# Mutating a nanobody against an archease domain protein

The target is an archease domain-containing protein from unclassified Elusimicrobiota.

Target sequence: MGKEFKTISHTDDLGIVVYGKNLKELFESAAFGMFSLIAKPVKYSKMKFMSVTVTANNTEDLLIAYLNELQHYYSVRKILLRSSKIMFLSENKVSAKITGEEISKHVILNDIKSARYHDLKIVKTRAGYKTEIIFEV

Starting nanobody, numbered sequentially along the chain: QVKLEESGGGLVQAGRSLRLSCAASEHGPSIQAMGWFRQAPGKERESVAVISFRGDNTSYADSVKGRFTISRDNAKKTLYLQMNSLKPEDTAVYYCAADTLYSNGDWSWGQGTQVTVSS

Computed backbone of the complex, before any changes:
């Protein structure tokens, strides 16, 4: 499972640089990174398992649409993502199994509203893929 | 790596107060949260109080709400825990912890300070 990211934090901007050896791991790392900035679990509570499917016009838009669907689960259903596994990924569609946790014993780190579409590019590297994602806070 | 040093523990009678301090090597933008955890003999380590560094959001264990207050002083690079109305069940080793942007979800821990509350 992809979990490799670095945090970008300047004045009013919050974001992540995400790495993956393939696109599936890039998507997994992006989800993990975003939720690591949303809240810090301090005690385990009841785990939840869900499936998510998202479509978009291209891979960059797909990544953002995927992250925003996960944020929607958090904001509406109070489920904090702990991990994700990408089951299917094409240019226009992603399906994932989500392991999440109901918020009860957490501290909120950042009030992330959404992942921003503007200027996202997925870059191929020798080690795989890299992208920079900026969040609306 | 952030270095954490706790102080202020000791033996105290029930109903009395203690203030724990945690000196940290940094309190800058690399810190997401800091907190106090405790471990009583024969029990698992549990969170007591946590404070986020953006927005000062706090979380307290139910057993300490209304009695304990977490706070921080960035100029002194110090985290505090004011513990009022202490009870024998508060007896534990208290640990300072920090969550940094470079730790990927892991807490960094201090060495701990013993708090013993006698009846």
């Amino acid at each position: 499972m992809g979990k490799e990211f670095k945090t970008i934090s300047h004045t009013d901007d919050l974001g992540i640089v995400v790495y993956g050896k393939n696109l599936k791991e890039l998507f997994e790392s992006a989800a993990f990174g975003m939720f690591s900035l949303i809240a810090k679990p301090v005690k385990y509570s009841k785990m939840k398992f869900m499936s998510v499917t998202v479509t978009a016009n291209n891979t960059e838009d797909l990544l953002i649409a995927y992250l925003n669907e996960l944020q929607h689960y958090y904001s509406v259903r109070k489920i904090l993502l702990r991990s994700s596994k990408i089951m299917f990924l094409s240019e226009n569609k992603v399906s994932a199994k989500i392991t999440g946790e109901e918020i009860s014993k957490h501290v909120i780190l950042n009030d992330i509203k959404s992942a921003r579409y503007h200027d996202l590019k997925i870059v191929k590297t020798r080690a795989g893929y890299k992208t920079e994602i900026i969040f609306e806070v | 790596q952030v270095k954490l040093e706790e102080s202020g523990g000791g033996l105290v009678q029930a109903g009395r107060s203690l203030r724990l301090s945690c000196a940290a090597s940094e309190h800058g933008p690399s810190i997401q949260a800091m907190g106090w955890f405790r471990q009583a003999p024969g029990k698992e380590r549990e969170s007591v109080a946590v404070i986020s560094f953006r927005g000062d959001n706090t979380s307290y264990a139910d057993s300490v709400k209304g009695r304990f207050t977490i706070s921080r002083d960035n100029a002194k690079k110090t985290l505090y825990l004011q513990m009022n109305s202490l009870k024998p069940e508060d007896t534990a080793v208290y640990y300072c912890a920090a969550d940094t942007l470079y730790s990927n979800g892991d807490w960094s821990w201090g060495q701990g300070t013993q708090v013993t509350v006698s009846s």

All structures and binding outcomes here are predictions from modeled complexes, with nothing measured in the lab.

## The CDR2 and CDR3 loops

The first mutant, R54N in the binder's CDR2, is predicted to bind worse than the starting nanobody. It trades a long, positively charged side chain for a short, neutral amide. Neither sequence can be placed reliably on the target, so there are no contacts to explain the difference. The starting sequence remains the working design, the best so far and the base for the next mutant.

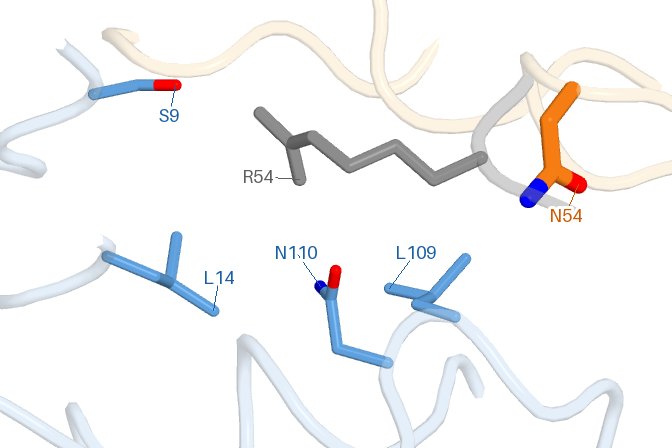
Binder mutation R54N near target S9, L14, L109 and N110, with the old side chain in gray, the new one in orange and target residues in blue. These views use one predicted model apiece and draw its polar contacts as dashes; the text follows the consensus of the predictions, so the two can differ.

G105F, in CDR3, comes out behind in the prediction. A bulky aromatic residue replaces a flexible glycine, which could restrict the shapes open to the loop. With the binding arrangement uncertain both before and after, that is only a guess. The working design keeps G105.

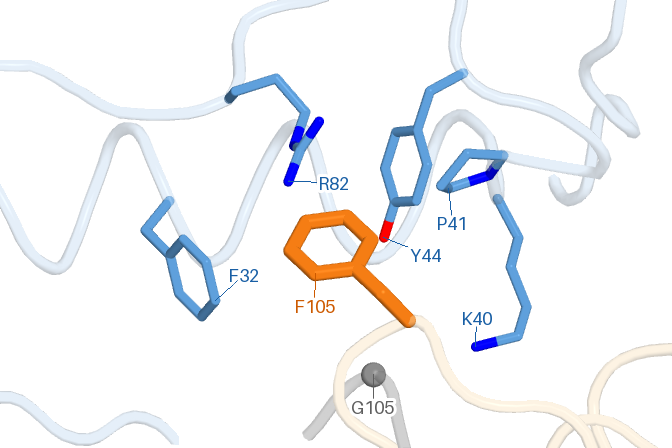
Binder mutation G105F with target F32, K40, P41, Y44 and R82.

S59E, in CDR2, is expected to enhance affinity greatly. The nanobody now takes up a well-defined position, with E59 resting against target V42 and V107 and forming a salt bridge to target K105. Glutamate seems suited to this spot on two counts: its methylene groups can lie against the valines, and its negative tip can pair with the lysine. Serine has neither the reach nor the charge. This mutant becomes the working design.

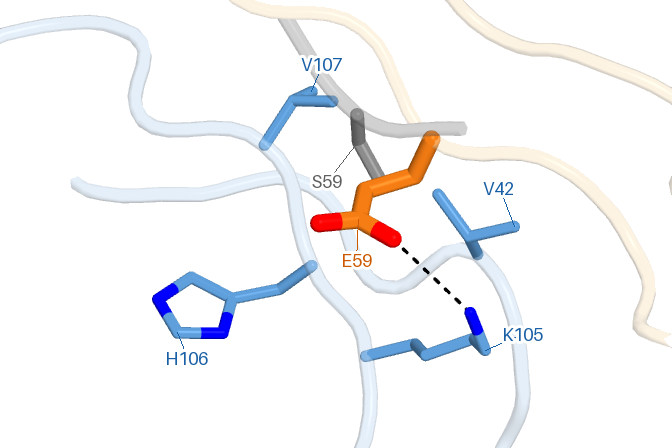
Binder mutation S59E with target V42, K105, H106 and V107.

Combining V50I, R54Y, N57S and E59Y, all in CDR2, gives what is expected to be a much weaker binder. In the working design, V50 sits against target V42 and V107, R54 hydrogen-bonds to target N110, and N57 touches target V107 while bonding to the backbone of target I108. The mutant has no dependable placement. Removing the charge that pairs with target K105 is a plausible cause, though any of the four mutations could contribute.

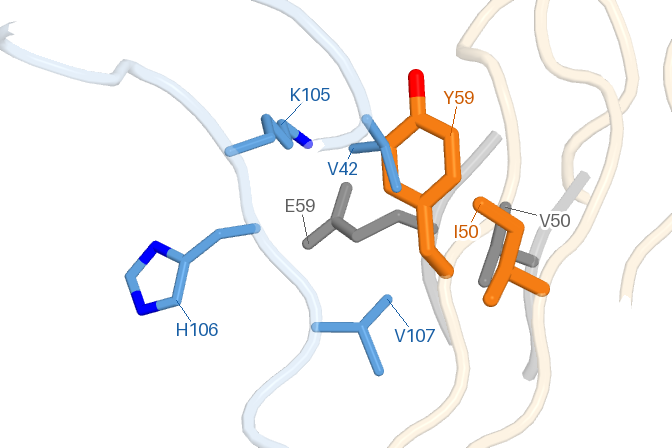
Binder mutations E59Y and V50I with target V42, K105, H106 and V107.

## Around target F5, K40 and N110

With N104K in CDR3, the nanobody is predicted to bind worse. Binder N104 lies against the ring of target F5, whereas the longer, charged lysine only grazes target F5 and F32. Contacts also disappear elsewhere: binder Q32 loses its hydrogen bond to target N110, framework S47 loses its bond to the backbone of target V42, and binder S52 comes away from target V107. The cost may therefore come from a small shift across the interface.

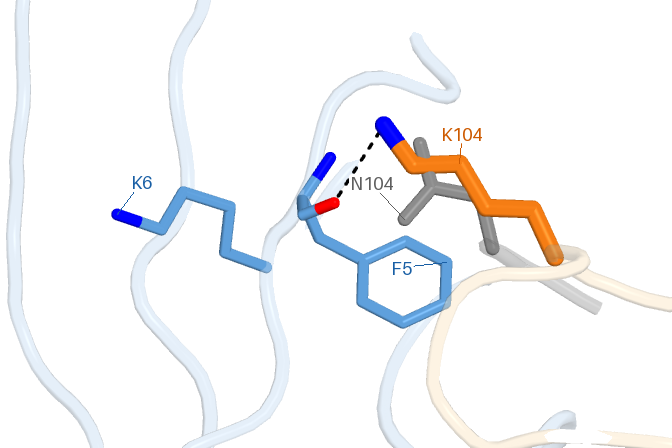
Binder mutation N104K with target F5 and K6.

The mutant carrying Q32L, E59S, D99L and N104G comes out far behind in the prediction. It removes two salt bridges at once, from binder E59 to target K105 and from D99 in CDR3 to target K40. It also gives up the CDR1 amide that bonds to target N110 and the side chain that meets target F5. No clear binding arrangement survives, as with the starting sequence, which also has S59, but the reversion is not tested alone here.

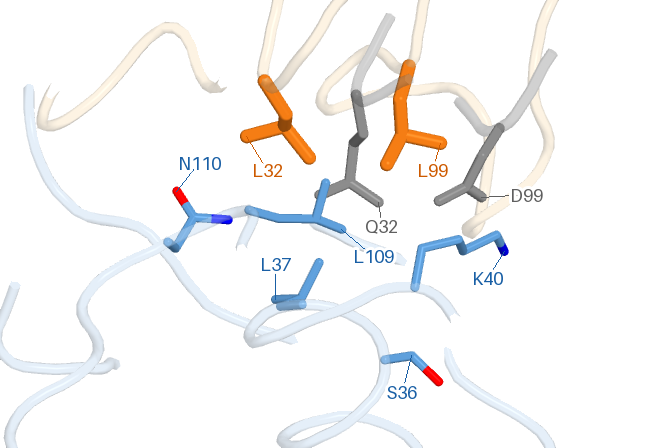
Binder mutations Q32L and D99L with target L37, K40, L109 and N110.

## CDR2 and the target stretch from V107 to N110

Together, S52R, R54K, N57R and N104R are expected to reduce affinity sharply. Binder S52 and N57 are compact residues that touch target V107 and hydrogen-bond to the backbone of target I108. Arginines may be too large for such a close approach, and they add positive charge near a site that already holds target K40 and K105. The mutant cannot be positioned with confidence, so both explanations remain inferences.

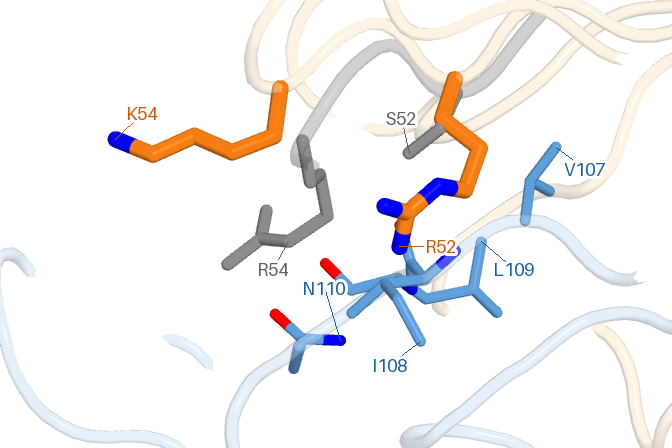
Binder mutations S52R and R54K, with the mutant laid onto the earlier design's pose beside target V107, I108, L109 and N110.

Next come V50L, R54N, L101Q and N104S, a set predicted to bind far worse. In the working design, V50 fits against target V42 and V107, while L101 in CDR3 rests on target T7 and bonds to it through the binder's backbone. A leucine at 50 might crowd the valines, and an asparagine at 54 might fall short of target N110. With no settled complex for the mutant, the blame cannot be assigned.

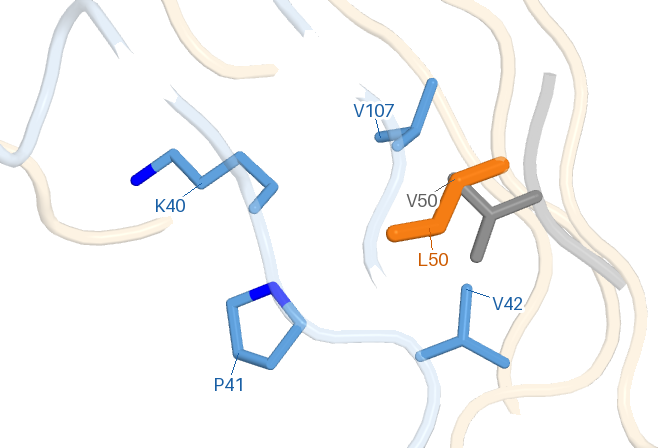
Binder mutation V50L with target K40, P41, V42 and V107.

G55T, a single mutation in CDR2, comes out far behind in the prediction. The glycine only brushes target I108 and L109. Threonine gains a hydrogen bond to the backbone of target I108, and binder N104 gains one to the backbone of target K3. However, binder N57 loses its own bond to target I108, and both S52 and N57 lose their contact with target V107. With these neighbors in the loop, threonine appears to disturb more than it adds.

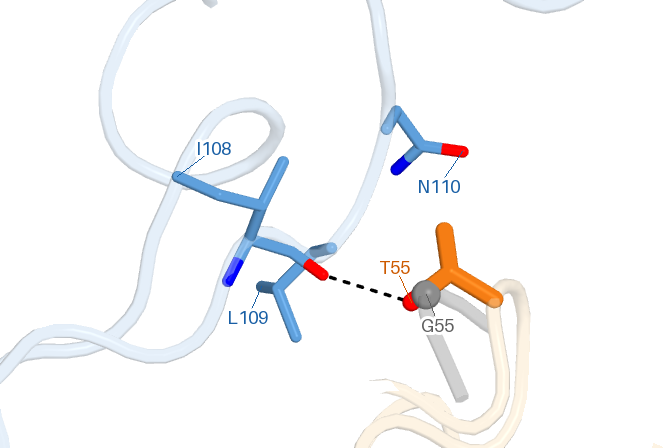
Binder mutation G55T with target I108, L109 and N110.

## Across the three loops

A33V, V50A, E59Y and L101P produce what is expected to be a far weaker binder, and its position on the target is unresolved. Alanine at 50 offers less surface to target V42 and V107, and tyrosine at 59 cannot form a salt bridge with target K105. Proline constrains the backbone and lacks an amide hydrogen, which could upset the bond between binder residue 101 and target T7. These possible costs cannot be separated.

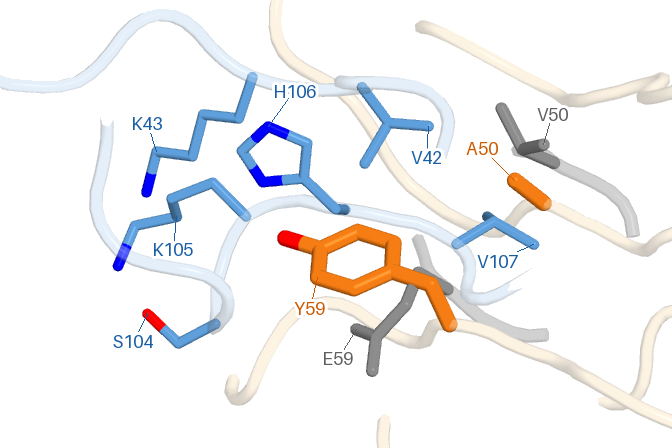
Binder mutations E59Y and V50A with target V42, K43, K105 and V107.

A large drop in affinity is not something a sequence alone reveals, but A33M, S52V, N57Y and N104V together are predicted to bind much worse. Binder A33, in CDR1, has only a glancing contact with target L109, and methionine adds considerable bulk there. The other mutations replace small polar residues at the backbone of target I108 and beside target F5. No reliable complex emerges, which suggests that extra hydrophobic surface is of little use unless its shape fits.

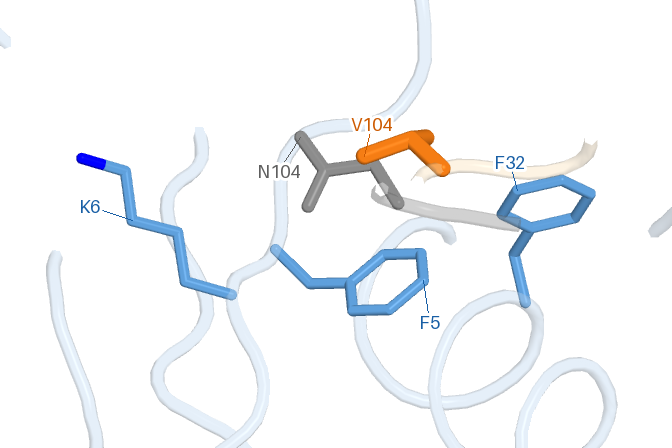
Binder mutation N104V with target F5, K6 and F32.

The combination of S52H, G55S, N104D and G105V is expected to reduce affinity substantially. It puts a ring where binder S52 closely approaches target V107, and it replaces two glycines. One of them, binder G105, makes a backbone hydrogen bond to target K40, and a branched valine might disfavor the loop shape that this requires. The mutant finds no convincing placement, leaving the cause open.

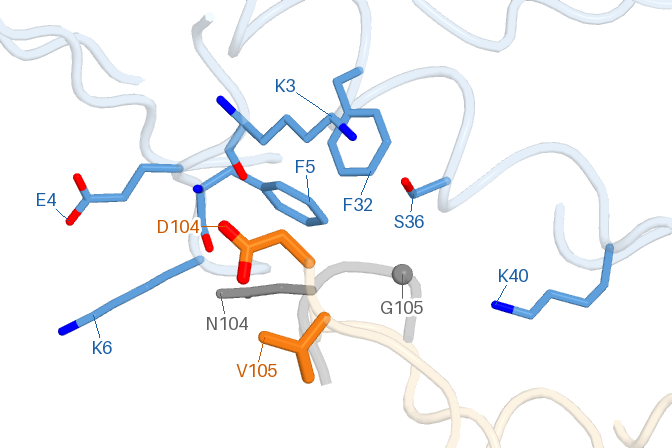
Binder mutations N104D and G105V, with the mutant laid onto the earlier design's pose near target F5, K6, F32 and K40.

## Around target I108 and L109

On its own, Q32L in CDR1 is predicted to bind far worse. Glutamine lies against target L109 and hydrogen-bonds to target N110. Leucine keeps the first contact and adds target L37, but cannot make the bond. Although binder E59 gains contact with target K105, binder S52 and N57 slip off target V107, and R54 no longer lies against target N110. The polar tip of glutamine may help hold this stretch of the target in line with CDR2.

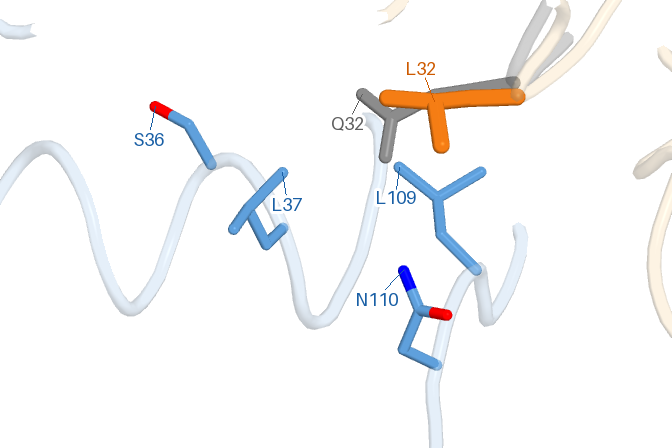
Binder mutation Q32L with target S36, L37, L109 and N110.

The mutant with S52A, G55T, N57D and D99L comes out ahead in the prediction. Binder A52 gives up serine's bond to the backbone of target I108, but touches target L109 as well as V107. Binder T55 and D57 both bond to that backbone, and T55 also rests against target I108. In CDR3, L99 exchanges the salt bridge to target K40 for a nonpolar contact with target L109, while still lying along the lysine.

Nearby, binder R54 gains a hydrogen bond to target S9 while sitting less closely on N110, and binder E59 shifts its packing from target V107 to K105. Better coverage of target L109 may explain the gain, though no single mutation can take the credit. Context evidently matters, since G55T alone carries a large predicted penalty. All four mutations join S59E in the working design.

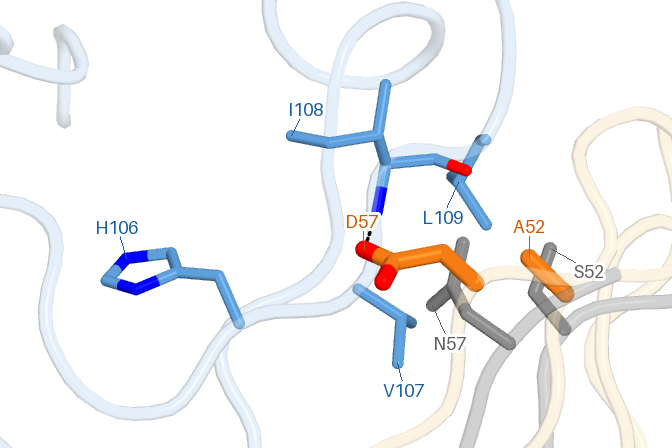
Binder mutations S52A and N57D with target H106, V107, I108 and L109.

V50L, T55F, E59Q and L99W are expected to make a much weaker binder than this new working design. The modeled nanobody moves to a different site. Binder L50 now meets target M47 and F49, F55 meets target F32 and R82, Q59 meets target K46 and M47, and W99 lies against target F49, M50 and K97. Three larger side chains and a lost charge plausibly spoil the original fit, and the new contacts apparently fail to compensate.

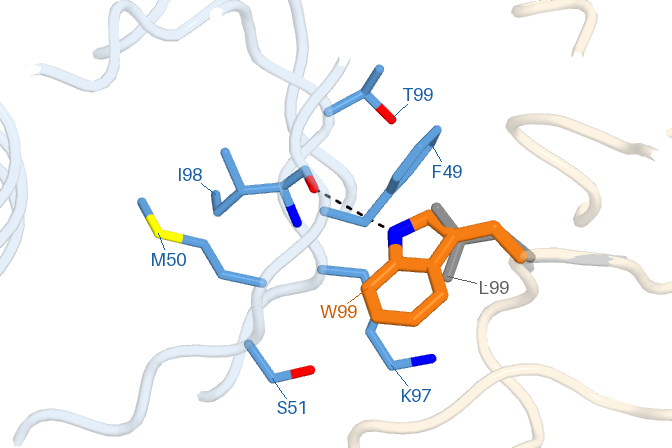
Binder mutation L99W, with the old binder laid onto the new pose near target F49, M50, K97 and I98.

## Beside target V107, T7 and F5

T58D, in CDR2, leaves predicted binding about the same. Both threonine and aspartate only skim target V107, so the added charge seems to have little to interact with. The working design keeps T58.

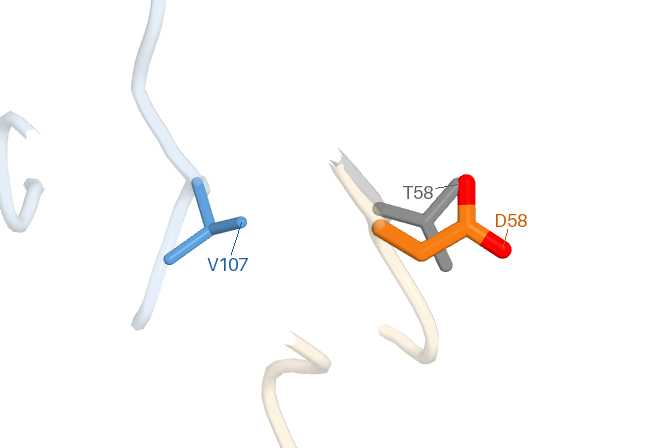
Binder mutation T58D with target V107.

With D57R, L101R, Y102R and W107Y, the nanobody falls far behind in the prediction. The mutations alter binder D57 at the backbone of target I108, L101 at target T7 and W107 against target K40, while binder Y102 has no consistent contact to lose. The mutant's placement is uncertain. Three more arginines may be poorly tolerated near the target's lysines, though the smaller ring at 107 could also matter.

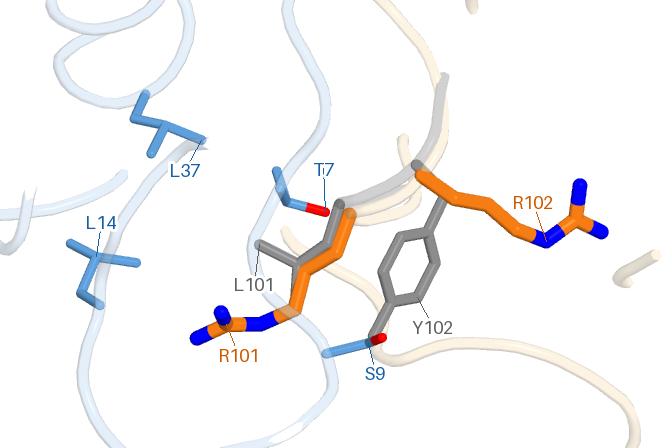
Binder mutations L101R and Y102R with target T7, S9, L14 and L37.

N104K, now made in the updated working design, is expected to leave affinity essentially unchanged. Asparagine lies against target F5, and lysine makes no lasting target contact. The same mutation came out behind earlier, when other contacts were lost with it, which suggests that touching F5 matters little by itself. The mutation is not carried forward.

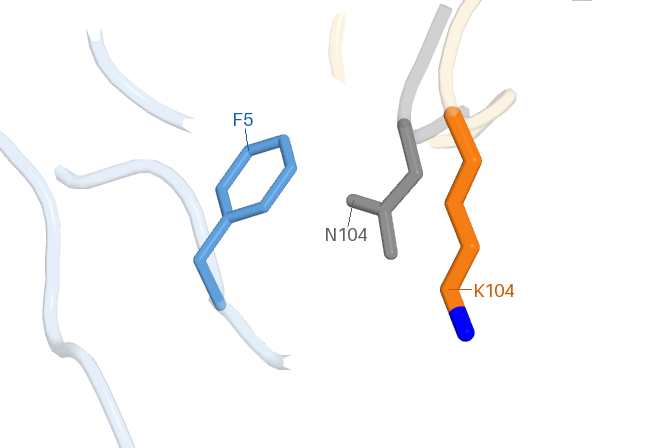
Binder mutation N104K with target F5.

## The whole interface

The best design overall carries S52A, G55T, N57D, S59E and D99L. It is predicted to bind far better than the starting nanobody, with moderate confidence in the modeled interface.

Final sequence: QVKLEESGGGLVQAGRSLRLSCAASEHGPSIQAMGWFRQAPGKERESVAVIAFRTDDTEYADSVKGRFTISRDNAKKTLYLQMNSLKPEDTAVYYCAALTLYSNGDWSWGQGTQVTVSS

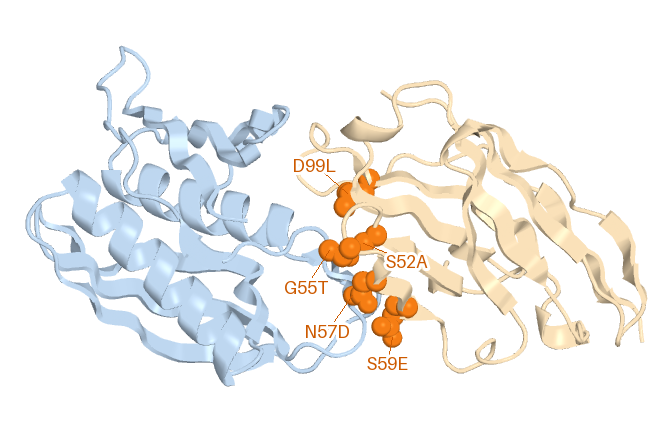
The whole final complex, with the target in pale blue, the binder in pale orange and the side chains that differ from the start as orange spheres.

The predictions most clearly favor glutamate at binder position 59, paired with target K105. The binder's framework surrounds the same lysine with a salt bridge from D62 and a backbone bond from Y60, although its K65 brings a like charge close.

They also favor modestly sized nonpolar side chains at binder 50, 52 and 99, covering target V42, V107 and L109, along with short hydrogen-bonding residues at 55 and 57 for the backbone of target I108. Support for A52, T55, D57 and L99 applies to them as a set. Binder Q32, against target L109, and R54, reaching target S9 and N110, are worth keeping. In CDR3, L101 holds target T7, while G105 and W107 meet target K40.

The models disfavor leucine at binder 32, threonine at 55 without its accompanying mutations, and combinations that remove the charge at 59, add several arginines or crowd CDR2 with bulky side chains.